User: My target is a peptidylprolyl isomerase from Rhabditida nematodes.
Target sequence: MEHKGGAPTGSDSQSKALASATAWREAVTHKIDESKCRKAETGDTIHQQYILHLEDGTFVDSSFSRNAPFIFQLNRGQVIKGMDIAMNGMCEGERRKVIIPSEYGYGDDGRPPQIPGKARLYFDITLEKLIKKDELMNDSHLTYHS
Starting minibinder: QLYPFEKEYDFEEIKEYLKKKFPEEEVEEIIEFFKTFGPPEISQQQMEIRLEIYFEKKELKEKKKEKQ

Co-folded model of the target and the binder:
């Protein structure tokens, strides 16, 4: 039976996981106690802070430049695939550094001129605020709308 | 998808865009909802995502009222 976390299972899944495992890296840089963890799951609304660099250290983009988080719904195809994988299961308030291989990023084409083809993406990510799927109808989580 | 250096729009530009697709009353509700996520400089990608969230939130509220 499968003992590995986070990765798809089966033969096709193992092939993709092996390619991902050779390039994918992540490290928790700010941990949240398990007992306090509000965990990001499919359909939840994410308020993310991020910083993106290329492998050579070149700055690409950041939510901090805009003084506002990036907002998206997890596992709905709204962001690059690697970001859905990286944030799935994160606790609210958690920070991670993640290296996303190009097959889960912008692929062989990249996003010229800022992101070349086959680029590995070096993200610093924070799950700043989490709105669970079943909480979305409530107005109590709206901080800027008083 | 995150799109670095994509053109970003203020709320007046977004309002003009939305008026082509939605009644004026709904546009005002959408803009007020967008403001809850912070100040403007919103890409097209971020705008489309926030619209999806807005309509999902609205649908959930409508379903709750029907159950009362």
């Amino acid at each position: 039976m499968e003992h590995k976390g986070g990765a798809p299972t089966g033969s096709d899944s193992q092939s993709k996981a092996l390619a991902s495992a050779t390039a994918w890296r992540e490290a928790v840089t700010h941990k949240i106690d398990e007992s306090k963890c509000r965990k990001a799951e499919t359909g939840d609304t994410i308020h993310q802070q991020y910083i993106l660099h290329l492998e050579d250290g070149t700055f690409v983009d950041s939510s901090f430049s805009r003084n506002a988080p990036f907002i998206f719904q997890l596992n709905r195809g709204q962001v690059i695939k690697g970001m859905d994988i990286a944030m799935n299961g994160m606790c609210e308030g958690e920070r991670r550094k993640v290296i996303i291989p190009s097959e889960y990023g912008y692929g062989d084409d990249g996003r010229p001129p800022q992101i070349p083809g086959k680029a590995r993406l070096y993200f610093d990510i924070t799950l700043e605020k989490l709105i669970k799927k079943d909480e979305l109808m409530n107005d109590s989580h709206l901080t800027y709308h008083s | 998808q995150l799109y670095p250096f994509e053109k970003e729009y203020d709320f007046e530009e977004i309002k003009e865009y939305l008026k082509k697709k939605f009644p004026e009353e709904e546009v005002e509700e959408i803009i007020e909802f967008f403001k809850t996520f912070g100040p403007p400089e919103i890409s097209q990608q971020q705008m489309e995502i926030r619209l999806e969230i807005y309509f999902e939130k609205k649908e959930l509220k409508e379903k709750k009222k029907e159950k009362q």
What is the binding site like?

Advisor: It spans target strands bearing Val60, Phe70 and Ile71, neighbouring loops, and a stretch around Leu136. The binder covers it with its N-terminal loop and helices 2 and 3. All structures and binding effects here are computed, not measured.

User: In binder helix 2, Phe37 rests against target His47 and Ile71. Does Phe37Arg raise, lower or preserve binding?

Advisor: It lowers predicted binding sharply, and no reliable pose emerges. This patch probably needs a hydrophobic ring and tolerates a buried charge poorly. The starting design remains the current lead.

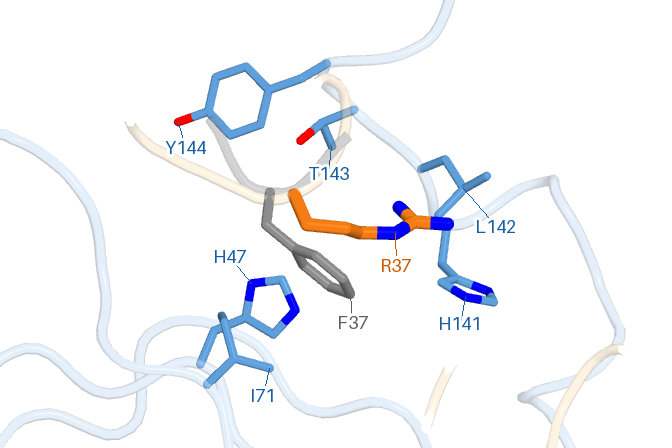
Phe37Arg overlaid on the earlier pose, with the old side chain gray, the new one orange, and target residues, including His47 and Ile71, blue. Throughout, dashed lines are the polar contacts of just the one model drawn; the text goes by what most predictions agree on, which may be fewer bonds.

User: Binder Pro39, in a loop, has no steady contact. Lys57, in helix 3, hydrogen-bonds to the target backbone at Leu136, Met137 and Asn138 and pairs with Asp139. What would Pro39Ala plus Lys57Arg do to engagement?

Advisor: Probably strengthen it, so both changes carry forward. Ala39 grazes target Ala68. Arg57 keeps the salt bridge, loses the Asn138 bond and adds packing against Met137. Either change could be responsible.

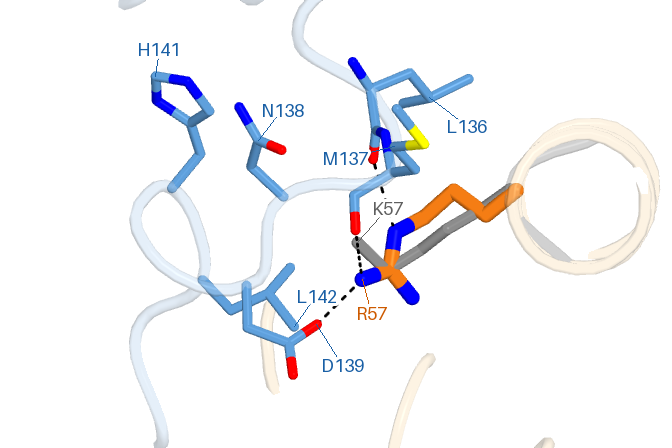
Lys57Arg beside target Leu136, Met137 and Asp139.

User: The binder's loop residue Gly38 just brushes target His145. Would Gly38Leu bind better or worse than the current lead?

Advisor: Far worse, by prediction, although leucine reaches target Tyr144. The loop may need a backbone shape that glycine adopts more easily.

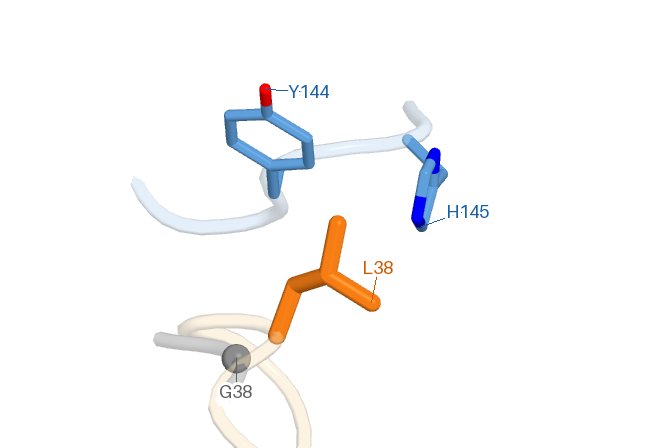
Gly38Leu near target Tyr144 and His145.

User: Binder Leu2 touches target Val79 and Ile80, and its backbone bonds to Tyr106. Does Leu2Lys raise, lower or preserve binding?

Advisor: It raises predicted binding and joins the current lead. Lys2 lies along target Gln78 and Val79, hydrogen-bonds to Gly77's backbone, and bonds through its own backbone to Arg111. A long chain with a polar tip seems to suit this target loop.

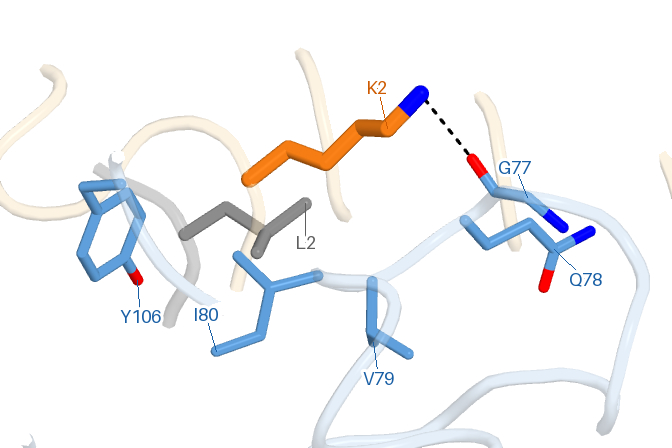
Leu2Lys beside target Gly77, Gln78 and Val79.

User: Phe33, in binder helix 2, leans on target Leu142. Predict the consequence of Phe33Leu for engagement.

Advisor: Probably weaker engagement. Leucine hardly reaches Leu142, suggesting that the larger ring is needed to span the gap.

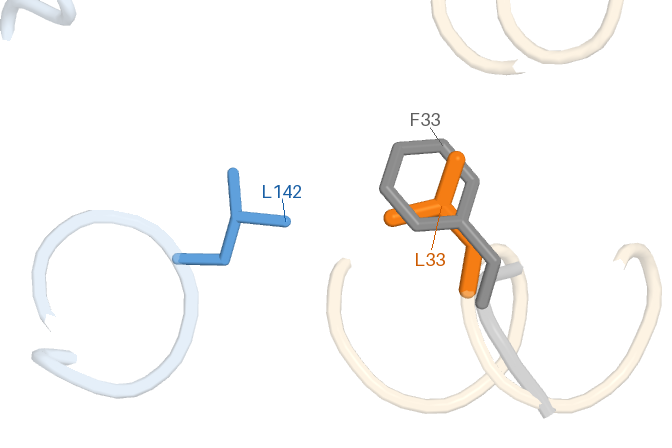
Phe33Leu next to target Leu142.

User: In binder helix 3, Ile53 and Glu56 both contact target Gln73 and Leu136, and Glu56 forms a salt bridge with target Arg76. I'm considering ordering Ile53Tyr with Glu56Phe. Better or worse?

Advisor: Far worse in the prediction, with no dependable bound arrangement. Two bulky rings may crowd this surface, and phenylalanine cannot keep the salt bridge, but their effects cannot be separated.

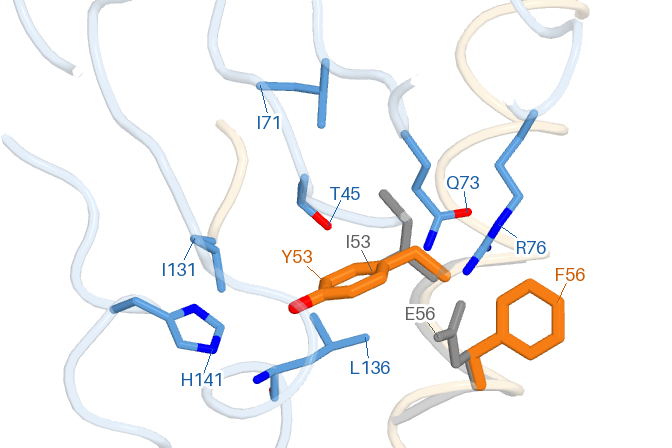
Ile53Tyr and Glu56Phe overlaid on the earlier pose, near target Gln73, Arg76 and Leu136.

User: Phe5, in the binder's N-terminal loop, nestles against target Val60, Gln114 and Ile115. Does Phe5Thr raise, lower or preserve binding?

Advisor: It lowers modelled binding. Threonine only skims Gln114 and is probably too short to cover the two hydrophobic residues.

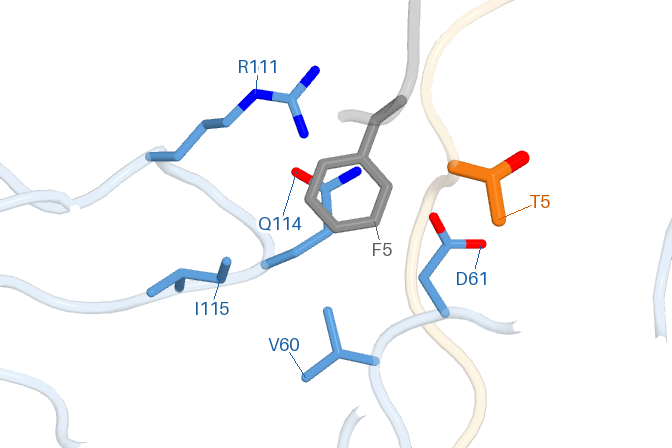
Phe5Thr among target Val60, Gln114 and Ile115.

User: Binder Arg57 now touches target Leu136, Met137 and Leu142 and pairs with Asp139. How would Arg57Val affect engagement?

Advisor: Probably weaken it. Valine retains only the Leu136 contact, so reach and positive charge likely matter here.

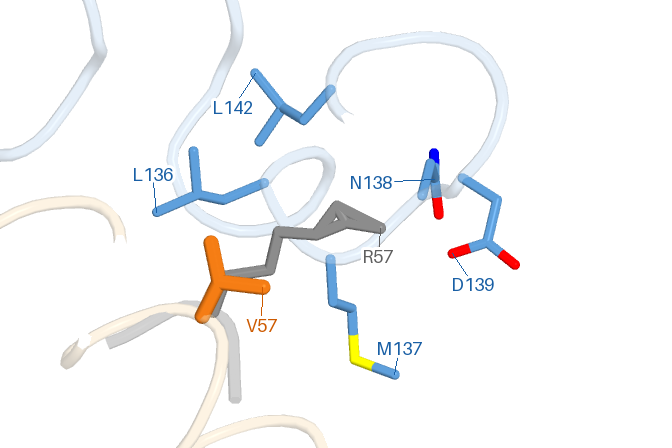
Arg57Val beside target Leu136, Asp139 and Leu142.

User: Binder Lys2 engages target Gly77, Gln78, Val79 and Arg111, while binder Phe33 meets target Leu142. Is a variant with Lys2Pro and Phe33Leu better or worse?

Advisor: Far worse; predicted binding drops steeply. Pro2 keeps only Val79, while Leu33 still meets Leu142. Phe33Leu alone cost less, so proline probably adds harm by removing lysine's contacts and constraining the loop.

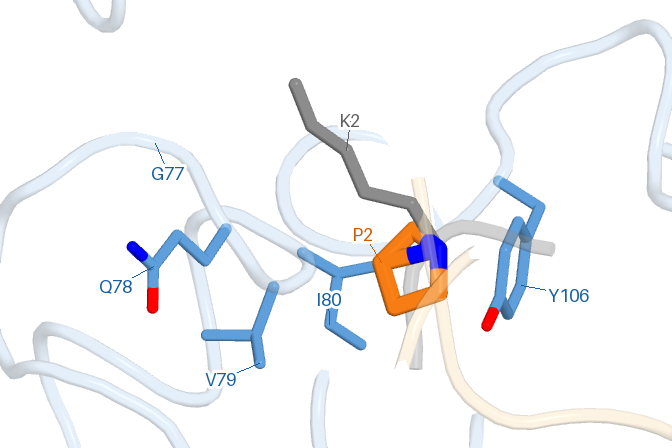
Lys2Pro near target Gly77, Gln78 and Val79.

User: Binder Lys35, in helix 2, grazes target Tyr144. Binder Ile49, in helix 3, sits against target Phe70, Phe72 and Gln78. Does Lys35Glu with Ile49Val raise, lower or preserve binding?

Advisor: It greatly lowers computed binding. Glu35 has no steady contact, and Val49 touches target Ile71 and Gln78 but neither phenylalanine. Lost hydrophobic packing is a plausible cause, though the charge reversal may contribute.

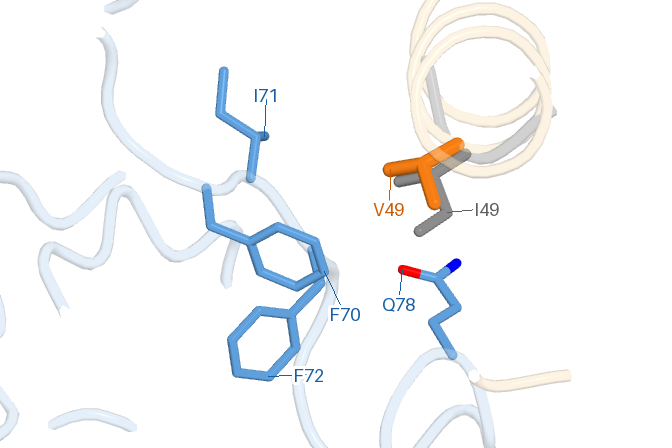
Ile49Val among target Phe70, Ile71, Phe72 and Gln78.

User: Given binder Phe5's contacts with target Val60, Gln114 and Ile115, what do you predict for Phe5Leu?

Advisor: Probably weaker engagement. Leucine keeps Ile115 but trades the others for target Asp61 and Arg111. Hydrophobicity alone seems unable to replace the ring's shape.

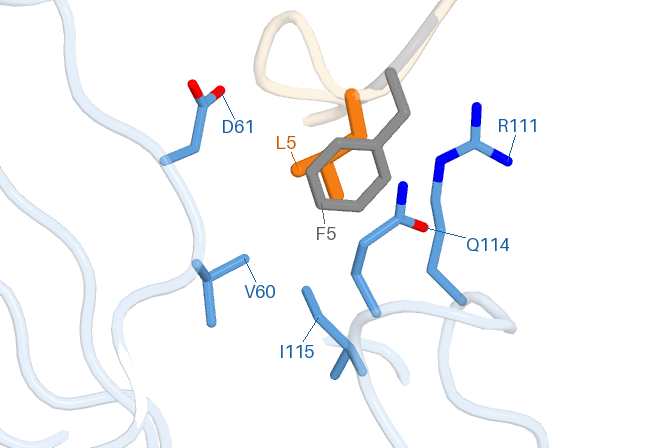
Phe5Leu near target Val60, Asp61, Arg111 and Ile115.

User: Leu60, in binder helix 3, covers target Leu136 and Met137. If I order Leu60Ala, should I expect better or worse?

Advisor: Worse; binding is expected to drop. Alanine reaches only Met137, and binder Lys64 loses its contact with that residue, probably leaving this hydrophobic patch less covered.

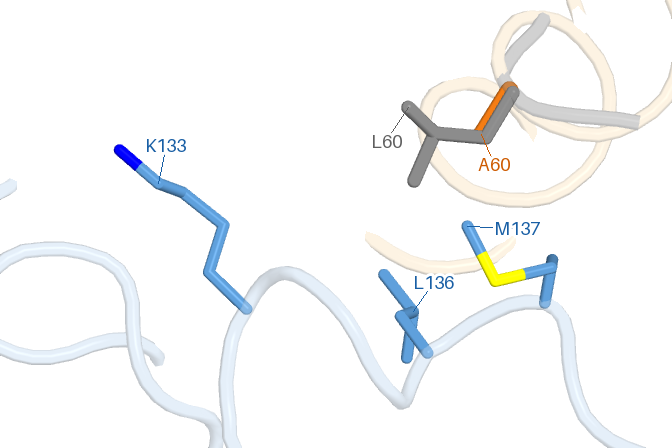
Leu60Ala beside target Lys133, Leu136 and Met137.

User: Phe5Met replaces the binder ring lying on target Val60, Gln114 and Ile115. Does binding rise, fall or hold?

Advisor: It is predicted to fall. Methionine touches target Val60, Asp61, Arg111 and Ile115, so its own contacts don't explain the drop. Its flexibility may cost something, as may the contacts lost at binder Gln1.

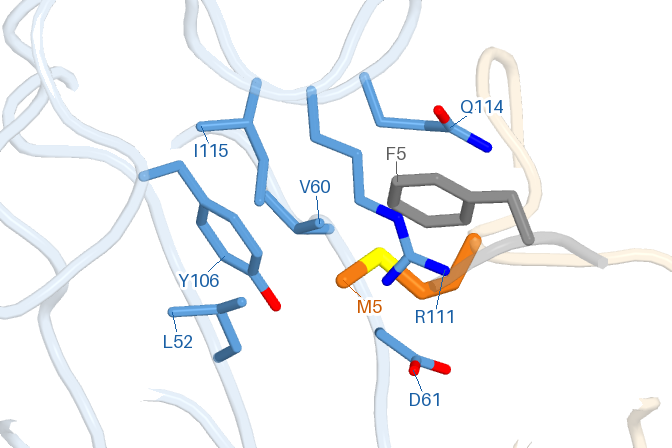
Phe5Met among target Val60, Asp61, Arg111 and Ile115.

User: Binder Arg57 spans target Leu136, Met137, Asp139 and Leu142. Predict the consequence of the reversal Arg57Lys.

Advisor: Probably no change in engagement, and the current lead keeps arginine. Lysine retains the Asp139 salt bridge and bonds to the target backbone at Leu136 and Asn138. Either long cation seems adequate, hinting that Pro39Ala contributed to the earlier gain.

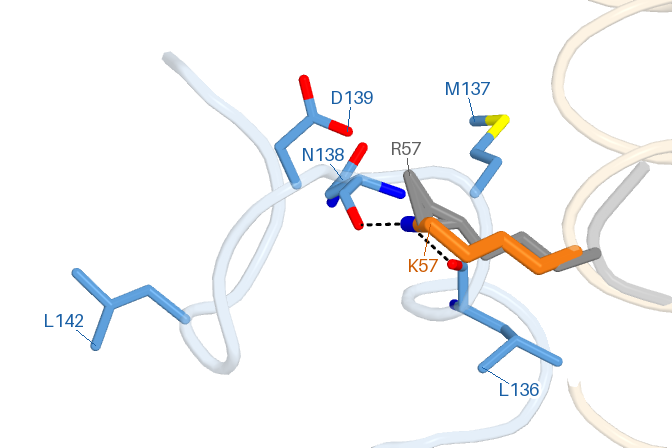
Arg57Lys near target Leu136, Asn138 and Asp139.

User: Phe5Ser puts a small polar residue where the binder meets target Val60, Gln114 and Ile115. Better or worse than the current lead?

Advisor: Worse; modelled binding drops. Ser5 hydrogen-bonds to target Asp61 and Arg66, but the ring's packing disappears and binder Lys2 loses contacts. The new bonds apparently cannot compensate.

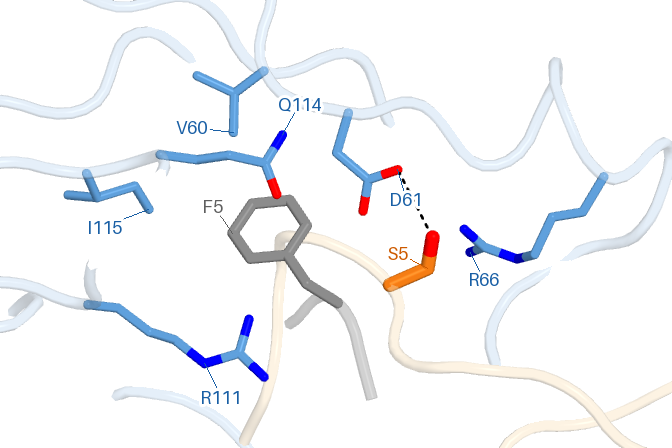
Phe5Ser beside target Val60, Asp61 and Arg66.

User: Glu52, in binder helix 3, hydrogen-bonds to target Gln78. Does Glu52Asn raise, lower or preserve binding?

Advisor: It raises predicted binding and is kept. Asn52 only brushes target Gln73 and Gln78, while binder Tyr3 regains contact with target Arg111. The contacts don't clearly explain the gain; perhaps a neutral residue is easier to shield from water here.

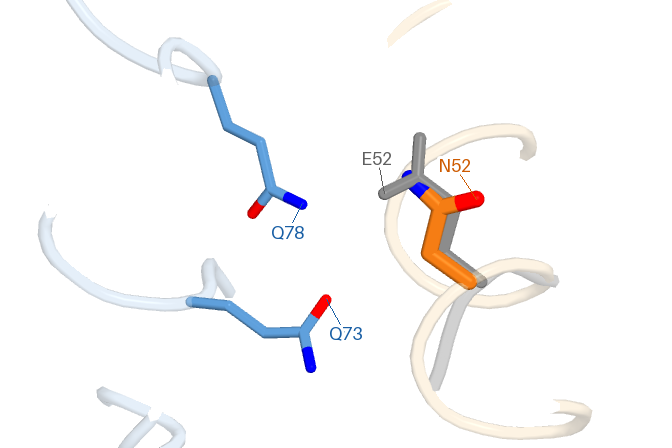
Glu52Asn near target Gln73 and Gln78.

User: Which design is best overall?

Advisor: The one carrying Leu2Lys, Pro39Ala, Glu52Asn and Lys57Arg, predicted to bind far better than the start, with a confidently modelled interface.
Its sequence: QKYPFEKEYDFEEIKEYLKKKFPEEEVEEIIEFFKTFGAPEISQQQMEIRLNIYFERKELKEKKKEKQ

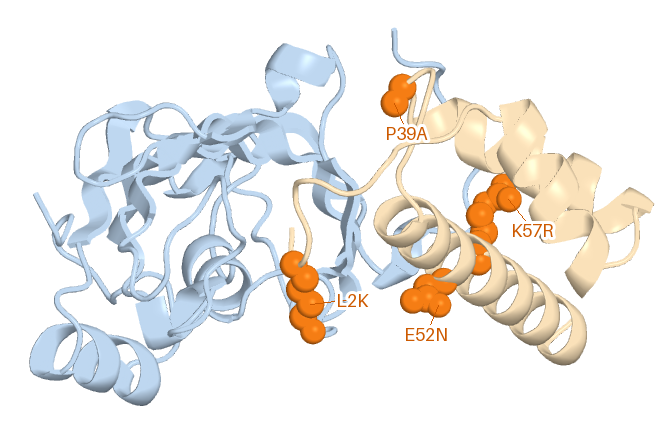
The final complex, with the target pale blue, the binder pale orange, and side chains that differ from the start as orange spheres.

User: What does this target want from a binder?

Advisor: The predictions favor well-fitted hydrophobic side chains: binder Phe5 against target Val60 and Ile115, Phe37 against target His47 and Ile71, Phe33 against target Leu142, and Leu60 over target Leu136 and Met137. Around these, they favor lysine at binder position 2, neutral asparagine at 52, and arginine or lysine at 57 facing target Asp139. Binder Ala39, Ile49, Ile53 and Glu56 also look worth keeping, though that evidence comes from paired changes.

They argue against shrinking the hydrophobic anchors or making them polar, replacing binder Gly38 with something bulky, putting proline at 2, or placing aromatic rings at both 53 and 56.